The starting design was a 79-residue minibinder that laid its second and third helices against a largely helical face of the target, a DUF4180 domain-containing protein from Eubacteriales. Nothing was assayed: all structures and effects on binding were predicted by a model.

Target sequence: MNTIVKNGVTISVADRTLRLESVQDILDLIVSASFMAHSAGVVVFRETLPERFFDLKSGLAGDMLQKFSNYNLRLAIVGDFSGYTSKSLKDFIYECNKGRLIFFKPDLEAAADALSSV

Starting binder sequence: MDEEAFEILIETFDLIMDFEYDSDDDDDDDVKKALEQLKQAFVKVYKAVKKMKNPDNAIDLAKAAKRQAKKVIKEARAQ

Predicted structure:
């Protein structure tokens, strides 16, 4: 996992080939990014998350994202979210982007900007 | 501290110390960096687990730390 520094903030960038299938995979990521790399934020790519993450009824998004809140590690998910038609998913993405912990952004530059801002 | 989480932390510490012992004569900069990273991360994880009131969260973090320590050691040895 690579790190970058932007505006004095250390950000971990997860490998695109990673497969984040379970909450245990998220804890492994958090240990690597927060405890080992001392990052305040982490970028993951949409393709590293399973389809179930974007089906809110599955509960997977809630379970995974709770760990970021518990460890106060900020997350940005990079990808194209325009193809999702579920109203609940669109509302969820909108509310996350208004907050300070979880961001859905179109590219790495936008994600890094969000994670390096107050 | 939860007893199961503590046992996992002891196992993790043993992995790190075994790695240090096995690599004592190694001048490889990647090995030295991996050892320093493991020691610093272990202290932070230990402190976090010690503060946790939820046993399941403590166990889960301790298990994740053990998995990541094994990964770092394996990658350093493959150098």
């Amino acid at each position: 996992m690579n790190t970058i520094v932007k505006n004095g903030v250390t950000i971990s960038v997860a490998d695109r080939t990673l497969r984040l299938e379970s909450v245990q995979d998220i804890l492994d990521l958090i240990v690597s990014a927060s405890f080992m790399a001392h990052s305040a934020g982490v970028v993951v790519f949409r393709e590293t998350l399973p389809e179930r993450f974007f089906d809110l009824k599955s509960g997977l998004a809630g379970d995974m994202l709770q760990k970021f809140s518990n460890y106060n590690l900020r997350l940005a998910i990079v990808g194209d979210f325009s193809g999702y038609t579920s109203k609940s998913l669109k509302d969820f993405i909108y509310e996350c982007n208004k907050g300070r912990l979880i961001f859905f952004k179109p590219d790495l530059e936008a994600a890094a900007d969000a994670l390096s801002s107050v | 501290m939860d007893e199961e989480a503590f046992e996992i932390l002891i196992e993790t510490f043993d992995l790190i110390m075994d790695f240090e012992y096995d690599s004592d004569d190694d001048d490889d900069d990647d090995v030295k960096k991996a050892l320093e990273q493991l020691k610093q991360a272990f202290v932070k994880v230990y402190k976090a687990v010690k503060k946790m009131k939820n046993p399941d969260n403590a166990i889960d973090l301790a298990k994740a730390a053990k998995r990541q320590a094994k990964k770092v050691i394996k990658e350093a040895r493959a150098q």

Binder Lys44, Val45, Ala48 and Leu61 gathered around target Phe35, while binder Gln37, Ala41 and Val72 met target Met36. The third helix also ran across target Leu27, Asp28 and Val31, and binder Met52, in a loop, rested on target Tyr71. Each variant, chosen by a script, was built on the running best and compared with it.

Leu61 to Met with Gln68 to Phe brought a steep decline in predicted affinity. Leucine had packed against target Phe35 and Tyr71, and glutamine against target Asp28 and Val31. The variant could not be placed with confidence, leaving the role of each replacement unclear.

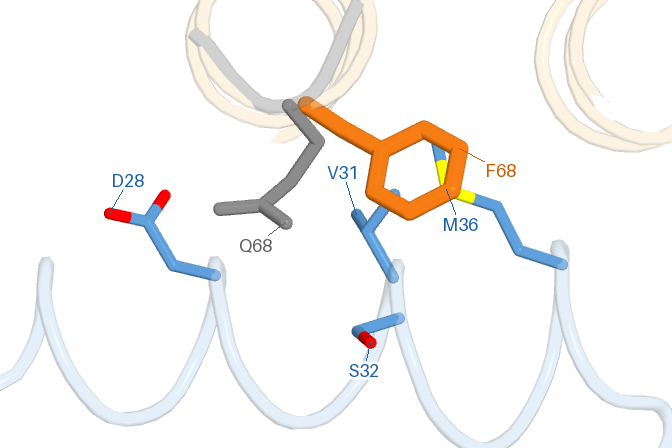
Gln68 to Phe, laid onto the earlier pose by target Asp28, Val31, Ser32 and Met36, with the old side chain gray, the new orange and the target's residues blue. In every panel, a dashed line is a polar contact in that particular model; the text follows the consensus of the predictions, so the two can differ.

Asn57 to Glu and Gln68 to His left modelled binding essentially unaffected. Asparagine's hydrogen bond to target Lys67 and glutamine's packing both vanished, and the binder sat differently, with neither new residue in steady contact. The contacts did not explain the tie, and the starting design was retained.

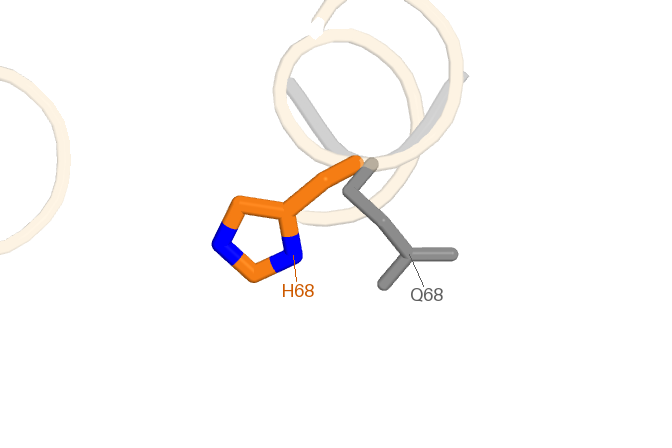
Gln68 to His, with the old binder laid onto the new pose and no target residue near enough to draw.

With Met17 to Lys and Lys44 to Pro, predicted binding improved, giving a new running best. Position 17 made no steady target contact in either form. Lys44 had packed on target Phe35 and His38 and hydrogen-bonded to His38 and the Ser34 backbone; proline kept only the Phe35 contact. Those hydrogen bonds therefore seemed dispensable, although the contacts offered no clear reason for a gain, particularly as proline usually strains a helix.

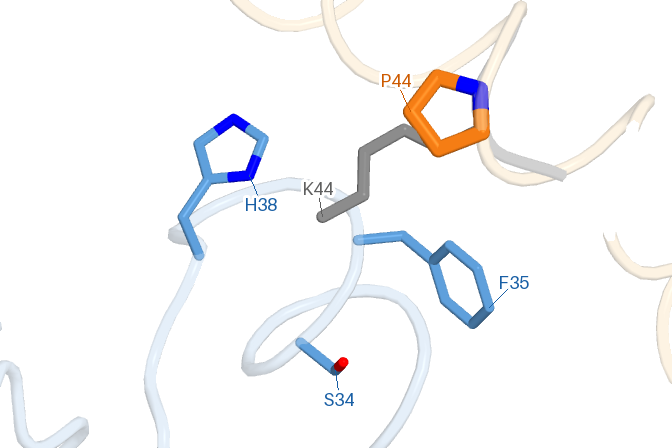
Lys44 to Pro beside target Ser34, Phe35 and His38.

The variant carrying Ala41 to Leu and Ala64 to Ser behaved as a weaker binder in the model. The new residues still packed on target Met36 and Leu27, respectively, and serine added a hydrogen bond to target Asp28. However, binder Gln68 lost its packing on target Asp28, Val31 and Met36, which suggested that the added bulk had eased the surfaces apart.

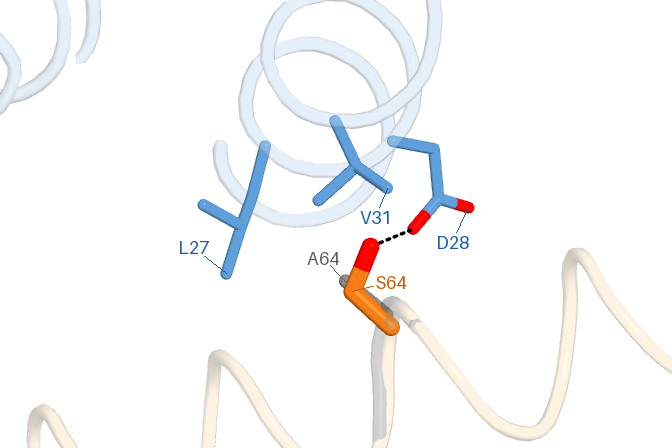
Ala64 to Ser beside target Leu27, Asp28 and Val31.

After Gln40 to Arg and Ala64 to Val, the binder was expected to hold the target far more loosely. Gln40 had only grazed target His38, whereas Ala64 had sat against target Leu27. No reliable placement emerged. A branched side chain may not have fitted where a methyl group did, though the arginine could also have contributed.

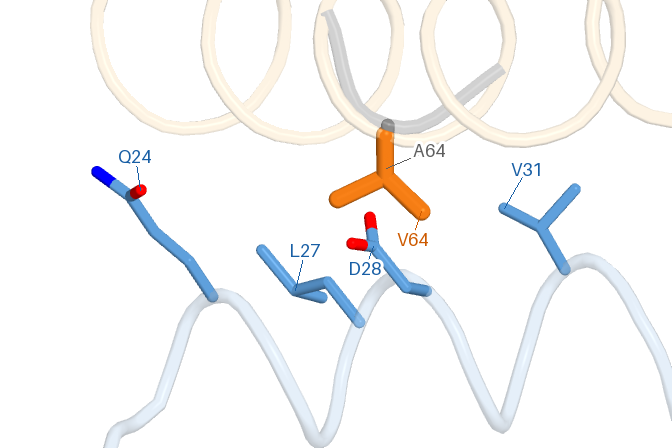
Ala64 to Val, laid onto the earlier pose by target Gln24, Leu27, Asp28 and Val31.

For predicted binding, Ala48 to Arg with Asn57 to Asp was beneficial, and both were carried forward. Alanine had reached only target Phe35; arginine also packed on target Tyr71 and hydrogen-bonded to the backbone of target Asn70, as suits a long aliphatic stem with a polar tip. Asn57, by then only brushing target Lys67 and Tyr71, gave way to an aspartate that formed a salt bridge with that lysine. Either could have supplied the gain.

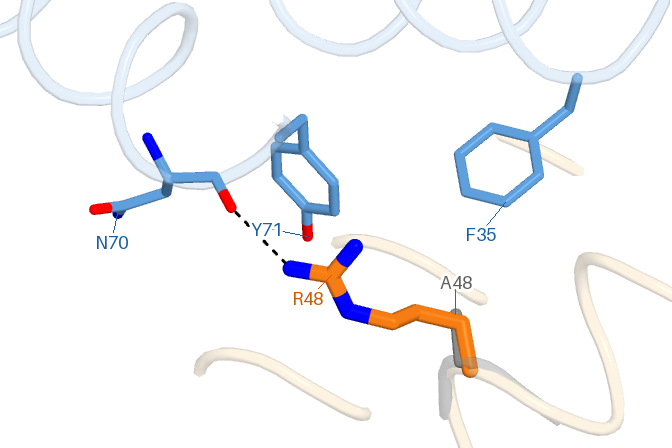
Ala48 to Arg beside target Phe35, Asn70 and Tyr71.

Ala41 to Val with Arg48 to Val produced a sharp fall in computed affinity. Val41 still met target Met36, but Val48 reached only target Phe35, giving up Tyr71 and the Asn70 hydrogen bond. Elsewhere, binder Asp60 gained packing on target Leu27, while binder Gln68 left target Asp28 and binder Val72 left target Met36. Valine, short and a poor helix former, plausibly suited neither site.

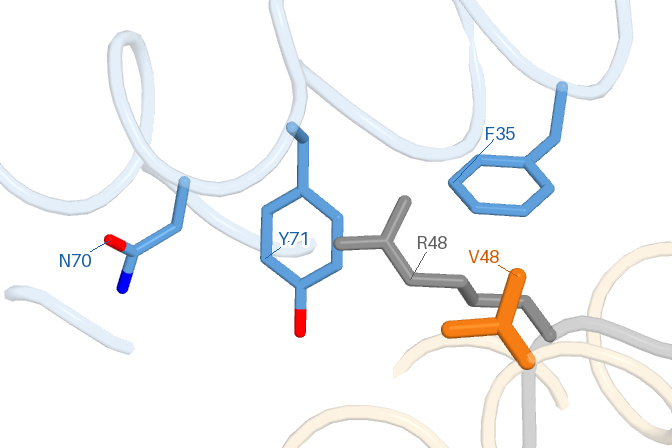
Arg48 to Val beside target Phe35, Asn70 and Tyr71.

Ala64 to Arg and Gln68 to His greatly diminished modelled binding. The pose changed, and the packing these positions had made on target Leu27, Asp28, Val31 and Met36 disappeared. Since His68 had earlier appeared in a variant with no net loss, the bulky arginine was the likelier cause, though the backgrounds differed.

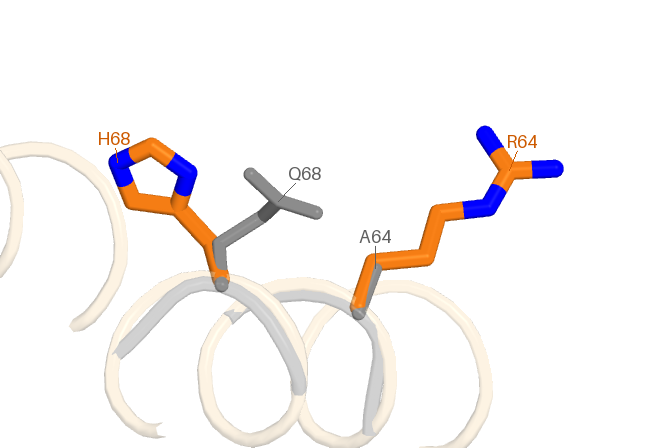
Ala64 to Arg and Gln68 to His, with the old binder laid onto the new pose and no target residue near enough to draw.

With Asp26 to Ser and Pro44 to Leu, predicted binding strengthened, and this variant became the running best. Loop position 26 had no steady target contact before or after. Leucine packed on target Phe35 as proline had, but probably offered the ring more nonpolar surface and made a more regular helix. Its effect was not separated from the serine's.

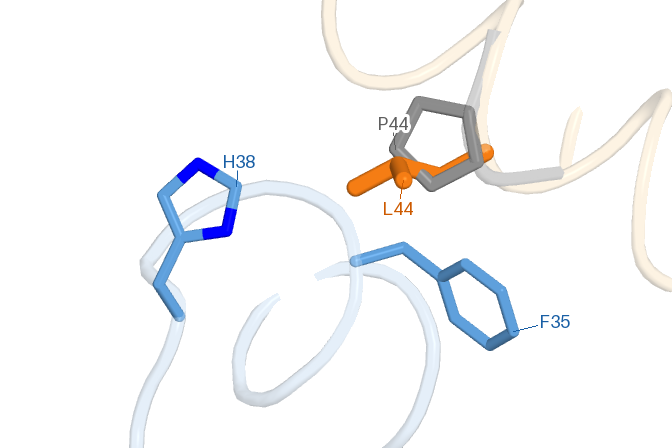
Pro44 to Leu beside target Phe35 and His38.

The variant combining Arg48 to Val and Asp57 to Phe was modelled as a severely compromised binder. Valine again kept only target Phe35. In a shifted pose, Phe57 packed on target Asn70 and made a backbone hydrogen bond to target Tyr71, but the salt bridge to target Lys67 was gone. The new contacts apparently could not make up for the lost ones.

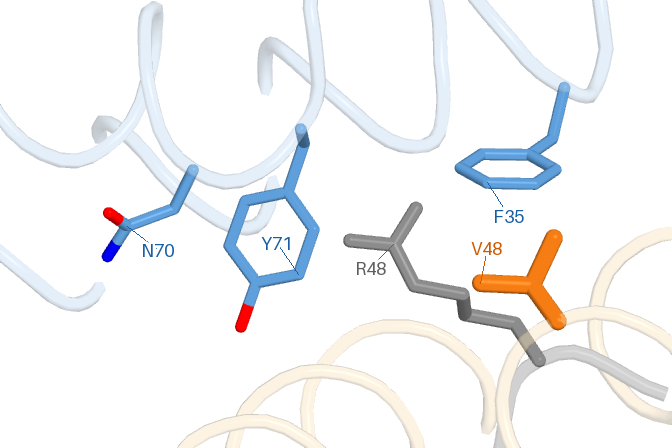
Arg48 to Val, shown with target Phe35, Asn70 and Tyr71.

Given Leu61 to Met and Ala65 to Phe, the binder was predicted to bind more loosely. Methionine kept target Tyr71 but traded Phe35 for Val31. Phe65 reached target Met36, where alanine had only skimmed target Val31. The extra aromatic packing seemingly did not offset the lost contact with Phe35.

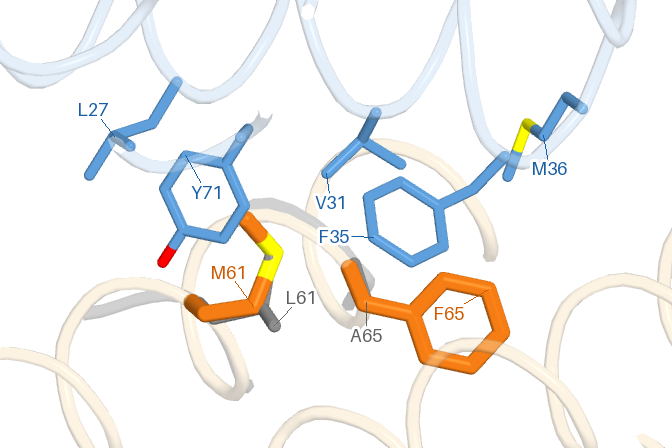
Leu61 to Met and Ala65 to Phe among target Leu27, Val31, Phe35, Met36 and Tyr71.

For expected binding, Asp60 to Glu with Leu61 to Lys was very harmful. The binder adopted another pose, in which position 60 had left target Leu27 and position 61 had left target Phe35 and Tyr71. Burying a charge at leucine's hydrophobic site was probably more costly than lengthening the acid.

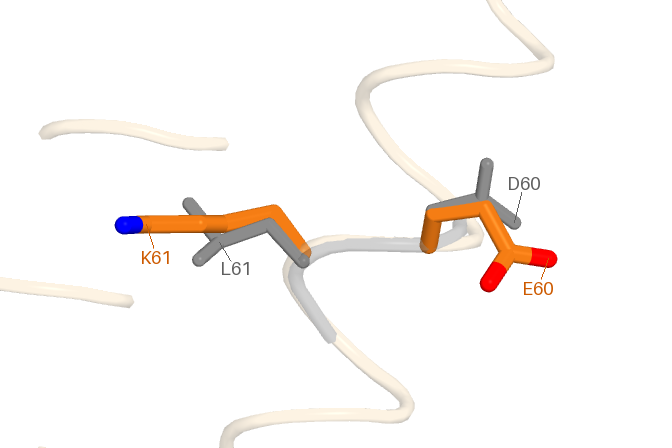
Asp60 to Glu and Leu61 to Lys, with the old binder laid onto the new pose and no target residue near enough to draw.

Gln37 to Lys with Ala64 to Ile led to a large decline in predicted affinity. Their respective contacts with target Met36 and Leu27 were lost as the binder settled differently. The result again suggested little room at position 64, even for a hydrophobic residue.

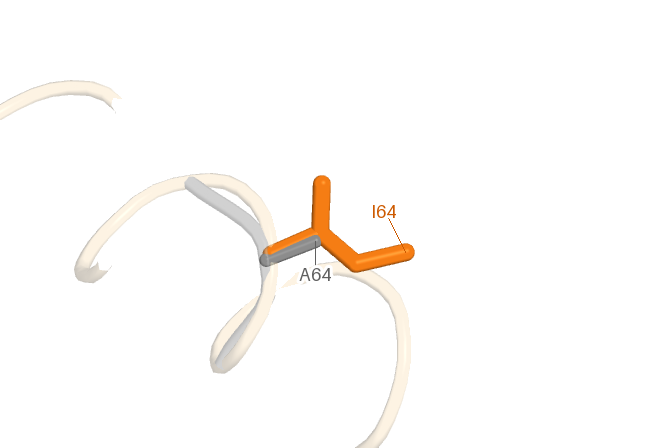
Ala64 to Ile, with the old binder laid onto the new pose and no target residue near enough to draw.

Val45 to Met and Ala64 to Lys greatly reduced computed binding. Valine had packed on target Phe35 and alanine on target Leu27; in the altered pose, neither successor touched the target steadily. Both were longer and may have overfilled a close-fitting surface.

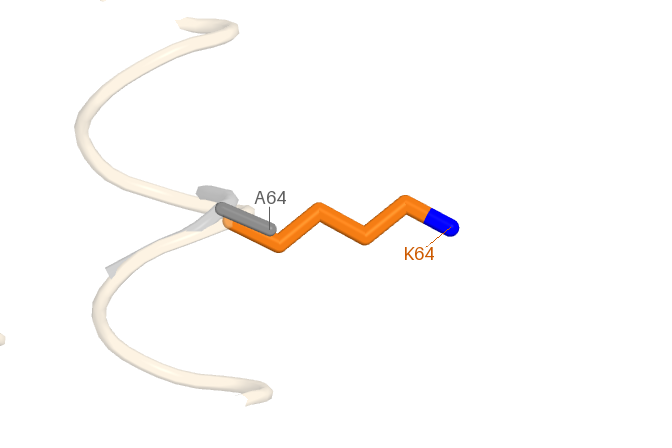
Ala64 to Lys, with the old binder laid onto the new pose and no target residue near enough to draw.

With Leu61 to Phe and Ala65 to Gly, predicted binding deteriorated badly. Leucine's packing on target Phe35 and Tyr71 and alanine's light touch on target Val31 gave way to an uncertain placement. A rigid ring may have crowded the target's aromatics, and glycine may have loosened the helix.

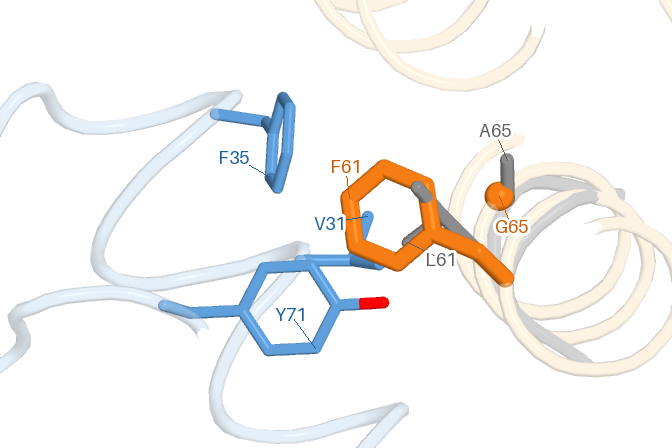
Leu61 to Phe and Ala65 to Gly, laid onto the earlier pose by target Val31, Phe35 and Tyr71.

The variant with Leu44 to Met and Arg48 to Lys behaved as a much poorer binder in the model. Both positions lost target Phe35 in a different pose, and position 48 also lost target Tyr71 and Asn70. Lysine preserved the charge, so arginine's broad, hydrogen-bonding guanidinium group may have mattered, as may leucine's shape.

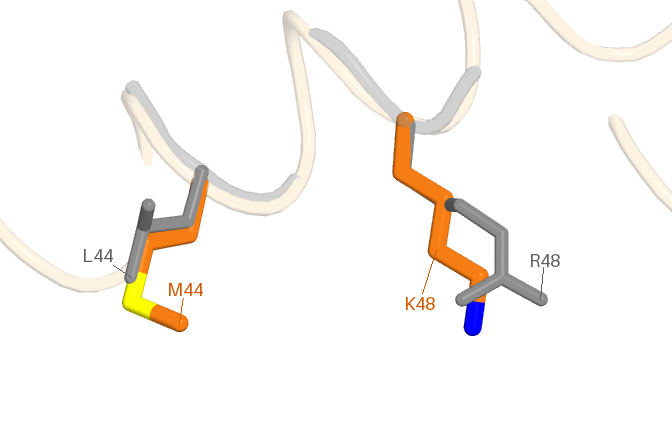
Leu44 to Met and Arg48 to Lys, with the old binder laid onto the new pose and no target residue near enough to draw.

After Met52 to Tyr and Arg67 to Tyr, the binder was expected to bind far more weakly. Methionine had rested on target Tyr71, and binder Arg67 had packed against target Asp28 and formed a salt bridge with it. The model found no dependable arrangement; tyrosine's inability to supply that charge pairing was one possible cause.

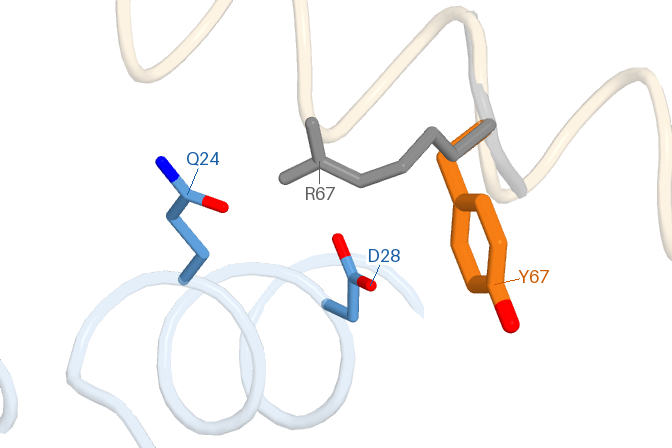
Binder Arg67 to Tyr, laid onto the earlier pose by target Gln24 and Asp28.

For modelled binding, Leu61 to Met with Ala69 to Gly was detrimental. Position 69 only brushed target Met36 in either form, while methionine again exchanged target Phe35 for Val31 and kept Tyr71. The recurrence implicated the lost Phe35 contact, though glycine could also have weakened the helix.

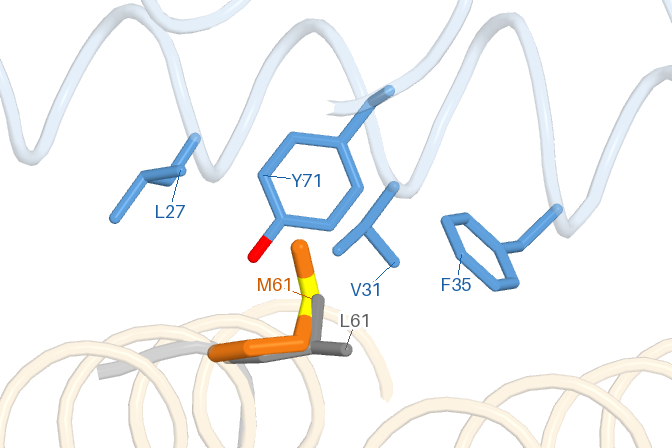
Leu61 to Met among target Leu27, Val31, Phe35 and Tyr71.

The best design overall carried Met17 to Lys, Asp26 to Ser, Lys44 to Leu (by way of proline), Ala48 to Arg and Asn57 to Asp. It was predicted to bind far better than the starting design, with a confidently modelled interface.

Final binder sequence: MDEEAFEILIETFDLIKDFEYDSDDSDDDDVKKALEQLKQAFVLVYKRVKKMKNPDDAIDLAKAAKRQAKKVIKEARAQ

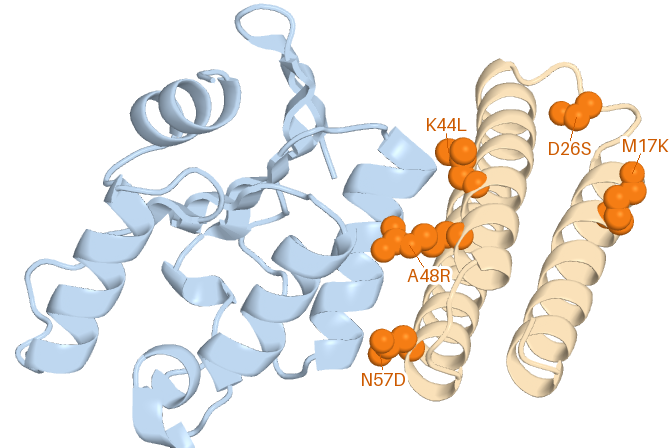
The final complex, with the target pale blue, the binder pale orange and side chains that differ from the start as orange spheres.

Because replacements came in pairs, the preferences of single positions remained inferences. The predictions favored nonpolar packing around target Phe35 and Tyr71, supplied by binder Leu44, Val45, Met52, Leu61 and the stem of Arg48, which also hydrogen-bonded to the target's Asn70 backbone. They favored complementary charges on either side, with binder Asp57 facing target Lys67 and binder Arg67 facing target Asp28. Binder Gln37, Ala41, Gln68 and Val72 covered target Met36, and Asp60 and Ala64 lay against target Leu27. On this evidence, the changes to avoid were anything larger than alanine at binder position 64, added bulk at 41, methionine, lysine or phenylalanine at 61, valine or lysine at 48, aromatic residues in place of the salt bridges, and glycine within the third helix.